User: The target is a 4'-phosphopantetheinyl transferase superfamily protein from an unclassified Mycoplasma.

Target sequence: MFKIGVDATNINRFINKKTSFINRVLSTQELAEYNQITDQNLKAKFLARAWAIKESIYKIDNSYIDFRNIDLVKKNNIWEFKNFCISITYVDNLVISVAISKEKNEKI

Starting nanobody, numbered sequentially: QVQLVESGGRLVQTGGSLRLSCAASGDTDNIIVMGWFRQAPGKEREFVAAIRVPFGRPYYADSVAGRFTISRDNAKNTVALQMNSLKPEDTAIYYCAALAIVGDKKSKVYWGQGTQVTVSS

Co-folded model of the target and the binder:
């Protein structure tokens, strides 16, 4: 069975966030990438993308309530995590994420 | 290192409304989700509603969806549960809960002491 999760958020919501918030959202690998960004608008965009993707995954599988345990990786220009395929788009200050679960193939 | 204090539980009639409140103190910057569970006599504790901190979509158990609304006051680290169209089966002790970060890849659930809600016919 395929499951679909969708989330949208405003990038401006993520400007000037406290370190404690950032540490609650990003995985260790993502935090390392985030900390190398100097431009404040790019930092906000990085957080907003991670948030939208992780919310869309959470809507499919509520076991991912701790976003730090979602380590997003981009492979072949597609964001992926475990059994999820993700597509994102930007409209002005909005980021929109769609996640699709690949749970049709059992581990038999 | 998170303390939760619930308030607002009381006796109400079927069809009535009630608002519960929960205030968090201590290491509140480590909280990622706050919510409500309930336990009726002789039953296991069950999920009611939760909301991600500091913002996020609320989510609800199917049995309360459309009747209950969870909300958050960011300034006071308070979460509230507005309960409308109450039924006798909503009678329970309602517990505030918080999921908080306690280490690398570790989190812990903290509980309040509970507040009694009784819905009479």
């Amino acid at each position: 069975m395929f499951k679909i999760g969708v989330d949208a958020t405003n990038i401006n919501r993520f400007i000037n966030k406290k370190t404690s918030f950032i540490n609650r959202v990003l995985s260790t690998q993502e935090l390392a990438e985030y900390n190398q960004i100097t431009d404040q608008n790019l930092k906000a965009k990085f957080l907003a993308r991670a948030w939208a993707i992780k919310e869309s995954i959470y809507k499919i599988d509520n076991s991912y309530i701790d976003f730090r345990n979602i380590d997003l990786v981009k492979k072949n220009n597609i964001w992926e995590f475990k059994n999820f395929c993700i597509s994102i788009t930007y409209v002005d200050n909005l980021v929109i994420s769609v996640a699709i679960s690949k749970e049709k193939n059992e581990k038999i | 290192q998170v303390q939760l204090v619930e308030s607002g539980g009381r006796l109400v009639q079927t069809g009535g409304s009630l608002r519960l409140s929960c205030a968090a103190s201590g290491d509140t910057d480590n909280i990622i989700v706050m919510g409500w569970f309930r336990q009726a006599p002789g039953k296991e504790r069950e999920f009611v509603a939760a909301i991600r901190v500091p913002f996020g979509r609320p989510y609800y158990a199917d049995s309360v969806a459309g009747r209950f609304t969870i909300s958050r006051d960011n300034a006071k680290n308070t979460v509230a549960l507005q309960m409308n169209s109450l039924k006798p089966e909503d009678t329970a002790i309602y517990y505030c809960a918080a999921l908080a970060i306690v280490g690398d890849k570790k989190s812990k659930v903290y509980w309040g002491q509970g507040t009694q809600v009784t819905v009479s016919s």

Expert: All structures and effects here come from computational predictions of the interface, not from measurements.

User: What do the nanobody mutations Phe55 to Leu and Gly103 to Pro do?

Expert: Predicted affinity is lower. In the reference, CDR2's Phe55 nestles among target Arg13, Phe14, Lys17, Phe21 and Trp51, while the backbone of CDR3's Gly103 hydrogen-bonds to target Arg68. Proline might distort that backbone, but the candidate has no reliable placement and neither mutation is isolated.

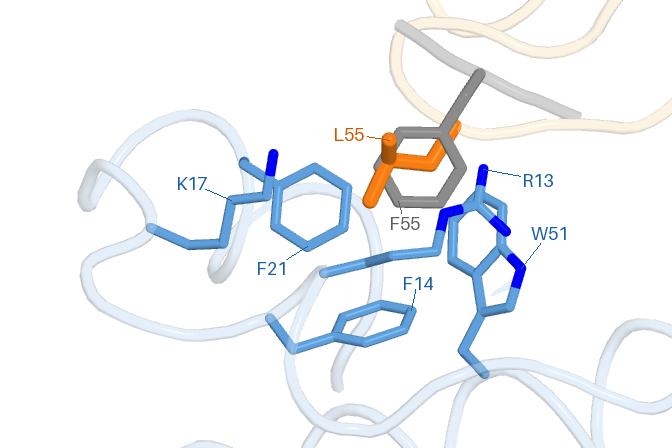
Phe55 to Leu beside target Phe14, Phe21 and Trp51, with the old side chain gray, the new orange and target residues blue. The close-ups each come from a single predicted structure, whose polar contacts are dashed; a bond that most other predictions lack is treated as absent in the text.

User: And Gly56 to Arg, Ile101 to Asn, Gly103 to Glu and Asp104 to Leu?

Expert: Together they give a large predicted loss, with no dependable binding position. Gly56 and Asp104 only graze the target, whereas Ile101 rests against target Arg24 and Arg68. Polar asparagine may suit that packing poorly, though any of the four could contribute.

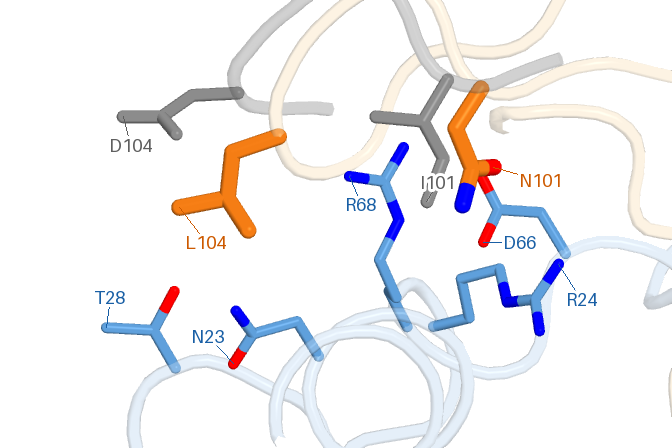
Ile101 to Asn and Asp104 to Leu near target Arg24 and Arg68.

User: What about Pro54 to Ala in CDR2?

Expert: Predicted affinity is much higher, making this the reference. Proline touches target Phe21; alanine also reaches Trp51. Nanobody Val53 gains target Arg24, though Ile101 loses it. Nanobody Arg57 now lies against target Trp51 and switches its salt bridge from Asp7 to Glu55. A small, less constrained residue probably lets the loop settle closer.

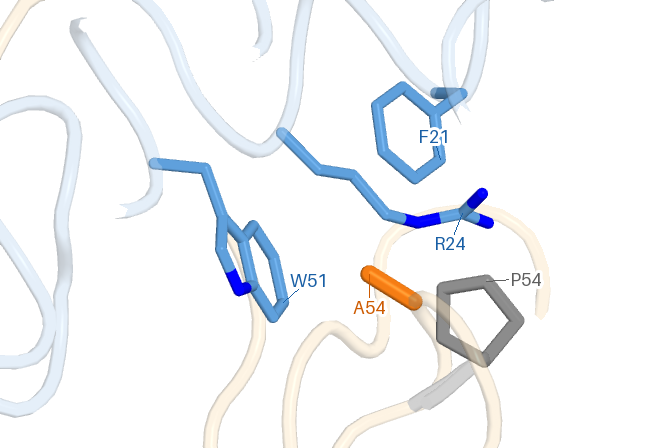
Pro54 to Ala with target Phe21, Arg24 and Trp51.

User: How does Ser107 to Thr fare?

Expert: It is expected to hurt greatly. This CDR3 serine hydrogen-bonds to target Asp66, while threonine merely touches it despite keeping a hydroxyl. Nanobody Ile31 and Val53 also lose target Arg24, suggesting that the extra methyl shifts the fit.

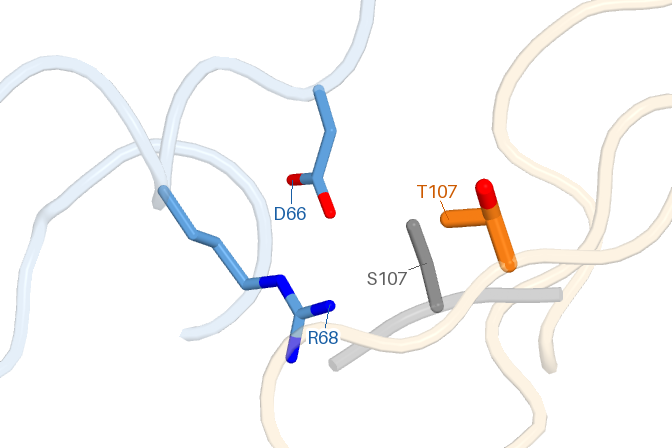
Ser107 to Thr beside target Asp66 and Arg68.

User: What about Ala54 to Ile, Phe55 to Val, Arg57 to His and Asp104 to Tyr?

Expert: This candidate is far less likely to bind, by the model, and its placement is uncertain. The mutations disturb CDR2's packing on target Phe21 and Trp51, Arg57's salt bridge to target Glu55, and Asp104's hydrogen bond to target Thr28. Their effects cannot be separated.

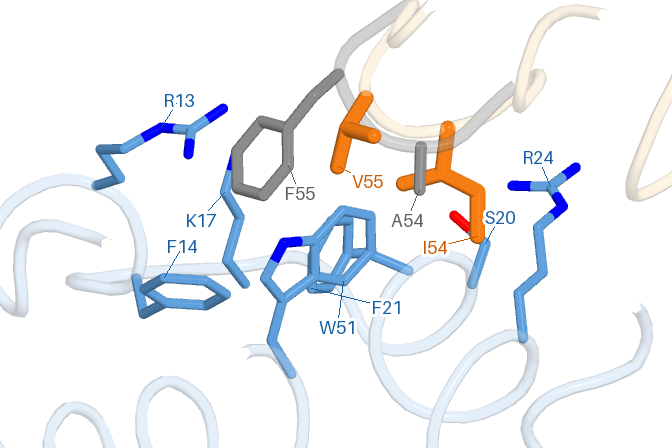
Phe55 to Val and Ala54 to Ile, overlaid on the reference pose near target Phe14, Phe21 and Trp51.

User: And Ser107 to Leu?

Expert: A large predicted loss follows, without a trustworthy pose. Leucine has no hydroxyl to offer target Asp66. With the threonine result, this suggests the position needs a very small hydrogen-bond donor.

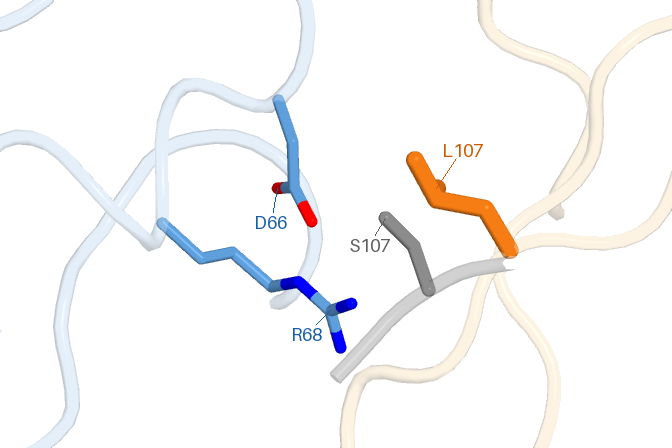
Ser107 to Leu near target Asp66 and Arg68.

User: What does Gly103 to Asp do?

Expert: Predicted affinity is essentially unchanged, so the reference stays. The hydrogen bond to target Arg68 survives, plausibly because it uses the nanobody's backbone. The new carboxylate finds no salt bridge.

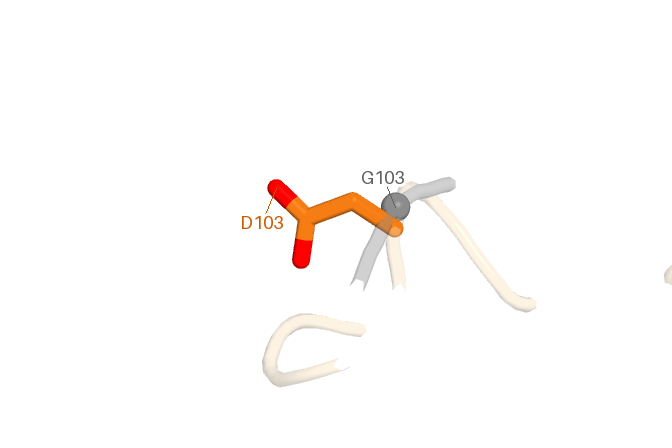
Gly103 to Asp, with no target residue close enough to draw.

User: How about Arg52 to Tyr?

Expert: It is expected to reduce affinity sharply, and no convincing pose emerges. CDR2's Arg52 lies along target Trp51, Ile65 and Phe67 and hydrogen-bonds to Ile65's backbone. A rigid ring probably cannot reproduce that combination of reach and polar tip.

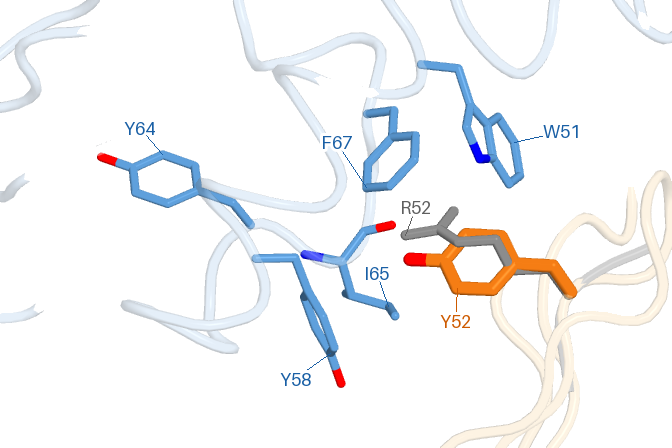
Arg52 to Tyr, overlaid on the reference pose beside target Trp51, Ile65 and Phe67.

User: And Ile32 to Leu with Phe55 to Leu?

Expert: The pair is expected to enhance affinity and becomes the reference. CDR1's Leu32 keeps isoleucine's contacts with target Arg24 and Asp66. Leu55 retains the target's aromatic Phe14, Phe21 and Trp51 but leaves Arg13 and Lys17. The contacts don't explain the gain, although leucine at 55 is evidently acceptable in this background.

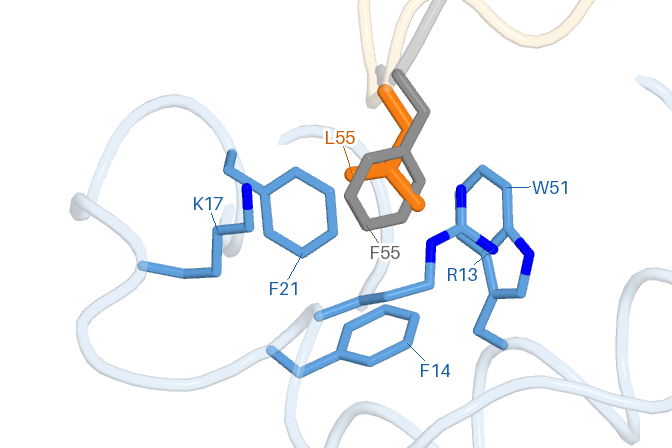
Phe55 to Leu among target Arg13, Phe14, Lys17, Phe21 and Trp51.

User: What happens with Arg57 to Phe?

Expert: Predicted affinity is lower. Phenylalanine still touches target Trp51 and Glu55 and removes a like charge near target Lys59, but it forfeits the Glu55 salt bridge, which apparently matters more. Nanobody Lys105 also loses its bridge to target Asp71.

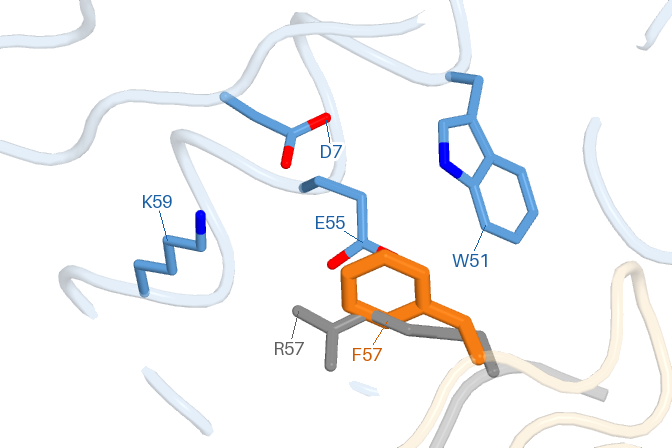
Arg57 to Phe near target Trp51, Glu55 and Lys59.

User: What about Ile31 to Leu, Val53 to Ile, Arg57 to Lys and Tyr59 to Arg?

Expert: These are expected to hurt badly. Nanobody positions 31 and 53 keep target Arg24, but Lys57 abandons target Trp51 and Glu55 for Asp7. Arg59 replaces tyrosine's hydrogen bond to target Glu55 with a salt bridge, yet brings another positive charge near target Lys59. The rearrangement at 57 and 59 is the likelier cause.

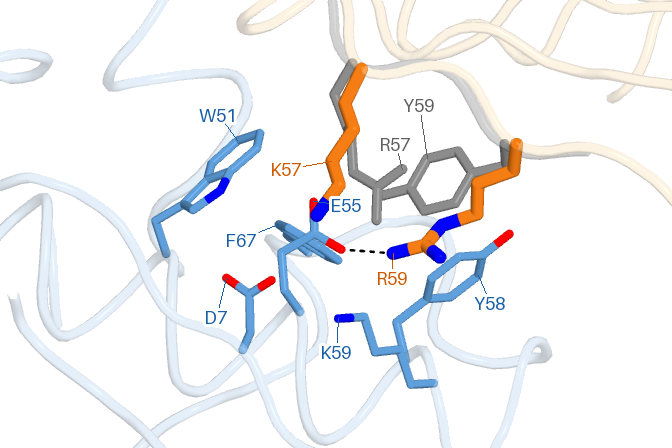
Arg57 to Lys and Tyr59 to Arg around target Asp7, Glu55, Tyr58 and Lys59.

User: And Ala54 to Val with Tyr59 to Phe?

Expert: Predicted affinity is much lower. Valine adds a contact with target Arg24, but nanobody Arg57 slips off target Trp51. Phenylalanine keeps target Tyr58 while lacking the hydroxyl that bonds to Glu55. Extra bulk at 54, the missing bond, or both could be responsible.

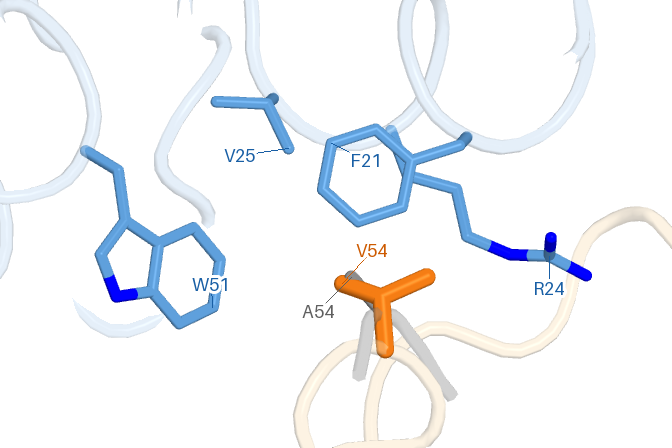
Ala54 to Val beside target Phe21, Arg24 and Trp51.

User: How do Met34 to Ile, Gly56 to Glu, Lys105 to Gly and Val109 to Trp fare?

Expert: They give a predicted gain, and this candidate becomes the reference. Nanobody positions 34 and 56 make no lasting target contact before or after. Gly105 gives up lysine's salt bridge to target Asp71 and only brushes Arg68 and Asn69. CDR3's Trp109 reaches target Ile65, which valine does not. That hydrophobic contact may help, but it is not isolated.

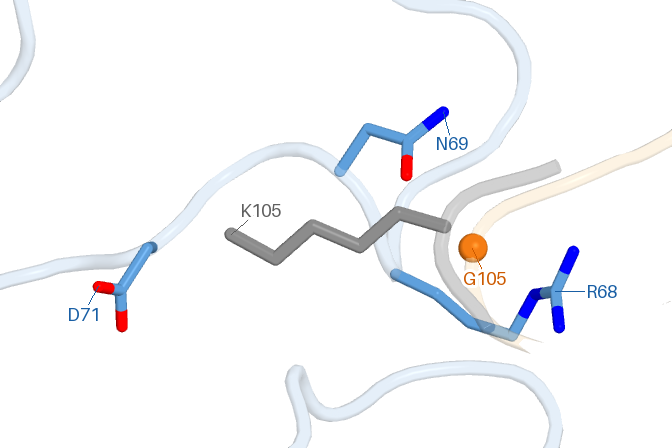
Lys105 to Gly near target Arg68, Asn69 and Asp71.

User: What about Val33 to Trp?

Expert: The model rates it far less likely to bind and cannot place it reliably. CDR1's Val33 already sits against target Ile65, so there is probably no room for an indole ring.

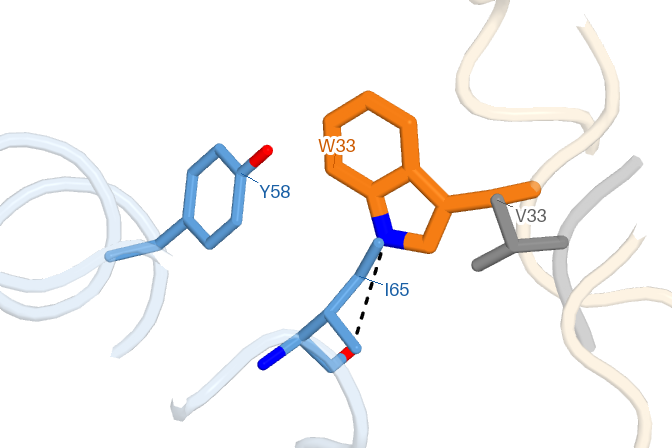
Val33 to Trp beside target Tyr58 and Ile65.

User: And Arg52 to Ala with Leu99 to Val?

Expert: The predicted loss is large, with no secure pose. Alanine cannot supply arginine's packing or its hydrogen bond to target Ile65's backbone, and valine shortens a CDR3 side chain touching target Ile65 and Asp66. The earlier tyrosine result implicates position 52, though 99 may contribute.

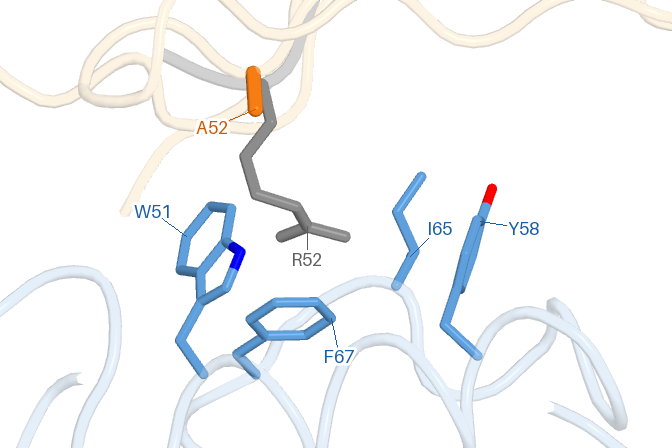
Arg52 to Ala, overlaid on the reference pose near target Trp51, Ile65 and Phe67.

User: What about Ile31 to Leu and Val53 to Ile alone?

Expert: Predicted affinity holds about level, and the reference stays. Leu31 keeps the backbone hydrogen bond to target Arg24, and Ile53 still leans on that residue. This supports attributing their earlier candidate's loss to positions 57 and 59, although the background differs.

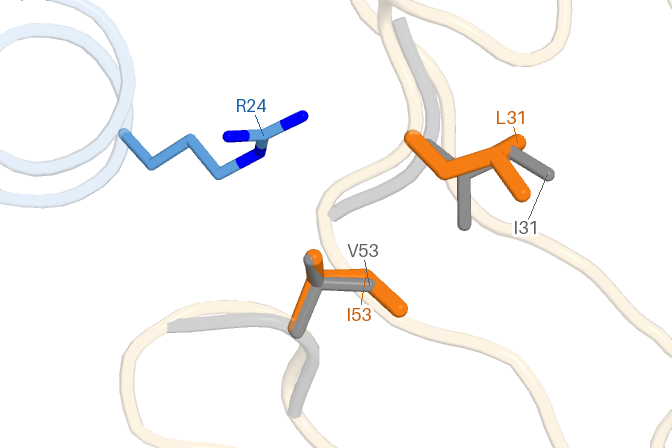
Ile31 to Leu and Val53 to Ile beside target Arg24.

User: And Ala54 to Pro with Tyr59 to Trp?

Expert: They are expected to reduce affinity greatly. Proline trades target Trp51 for Arg24, and tryptophan hydrogen-bonds to target Tyr58 instead of Glu55. Nanobody Arg52 gains a bridge to target Glu55, but Val53 and Arg57 lose their respective packing on target Arg24 and Trp51. This resembles a reversal of alanine's earlier benefit, though tryptophan may share responsibility.

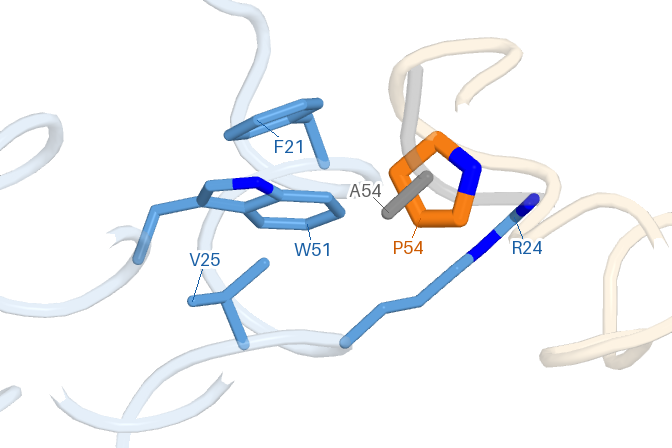
Ala54 to Pro with target Phe21, Arg24 and Trp51.

User: Which design is best overall?

Expert: It carries Ile32 to Leu, Met34 to Ile, Pro54 to Ala, Phe55 to Leu, Gly56 to Glu, Lys105 to Gly and Val109 to Trp. Its interface is confidently modelled, and its predicted affinity is far above the start.

Final sequence: QVQLVESGGRLVQTGGSLRLSCAASGDTDNILVIGWFRQAPGKEREFVAAIRVALERPYYADSVAGRFTISRDNAKNTVALQMNSLKPEDTAIYYCAALAIVGDGKSKWYWGQGTQVTVSS

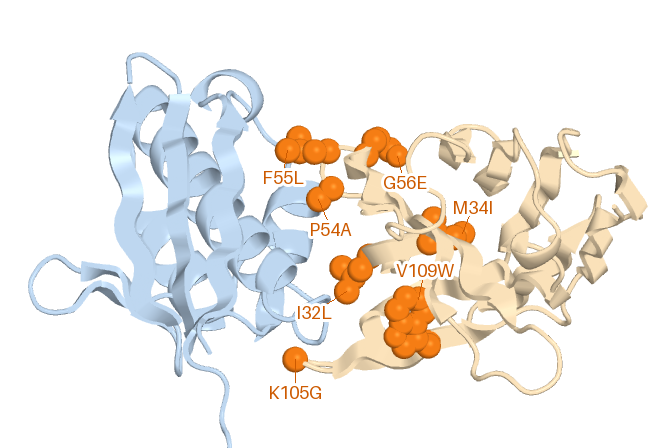
The final complex, with the target pale blue, the nanobody pale orange and changed side chains as orange spheres.

User: What does this target want from a binder?

Expert: The predictions favor a close CDR2 fit against the target's aromatic Phe14, Phe21 and Trp51, with small Ala54 beside hydrophobic Leu55. They favor nanobody Arg52 reaching target Ile65's backbone, Arg57 pairing with target Glu55, and Tyr59 offering its hydroxyl to that same glutamate.

Nanobody Val33, Leu99 and Trp109 surround target Ile65 with hydrophobic side chains, while little Ser107 hydrogen-bonds to target Asp66. Backbone bonds to target Arg24 and Arg68 complete the interface, and leucine at nanobody position 31 or aspartate at 103 is tolerated.

The predictions argue against enlarging nanobody positions 33 or 107, restoring proline at 54, or replacing either CDR2 arginine. Bulk at 54 and substitutes for Tyr59 also look unfavorable, though that evidence comes only from combined mutations.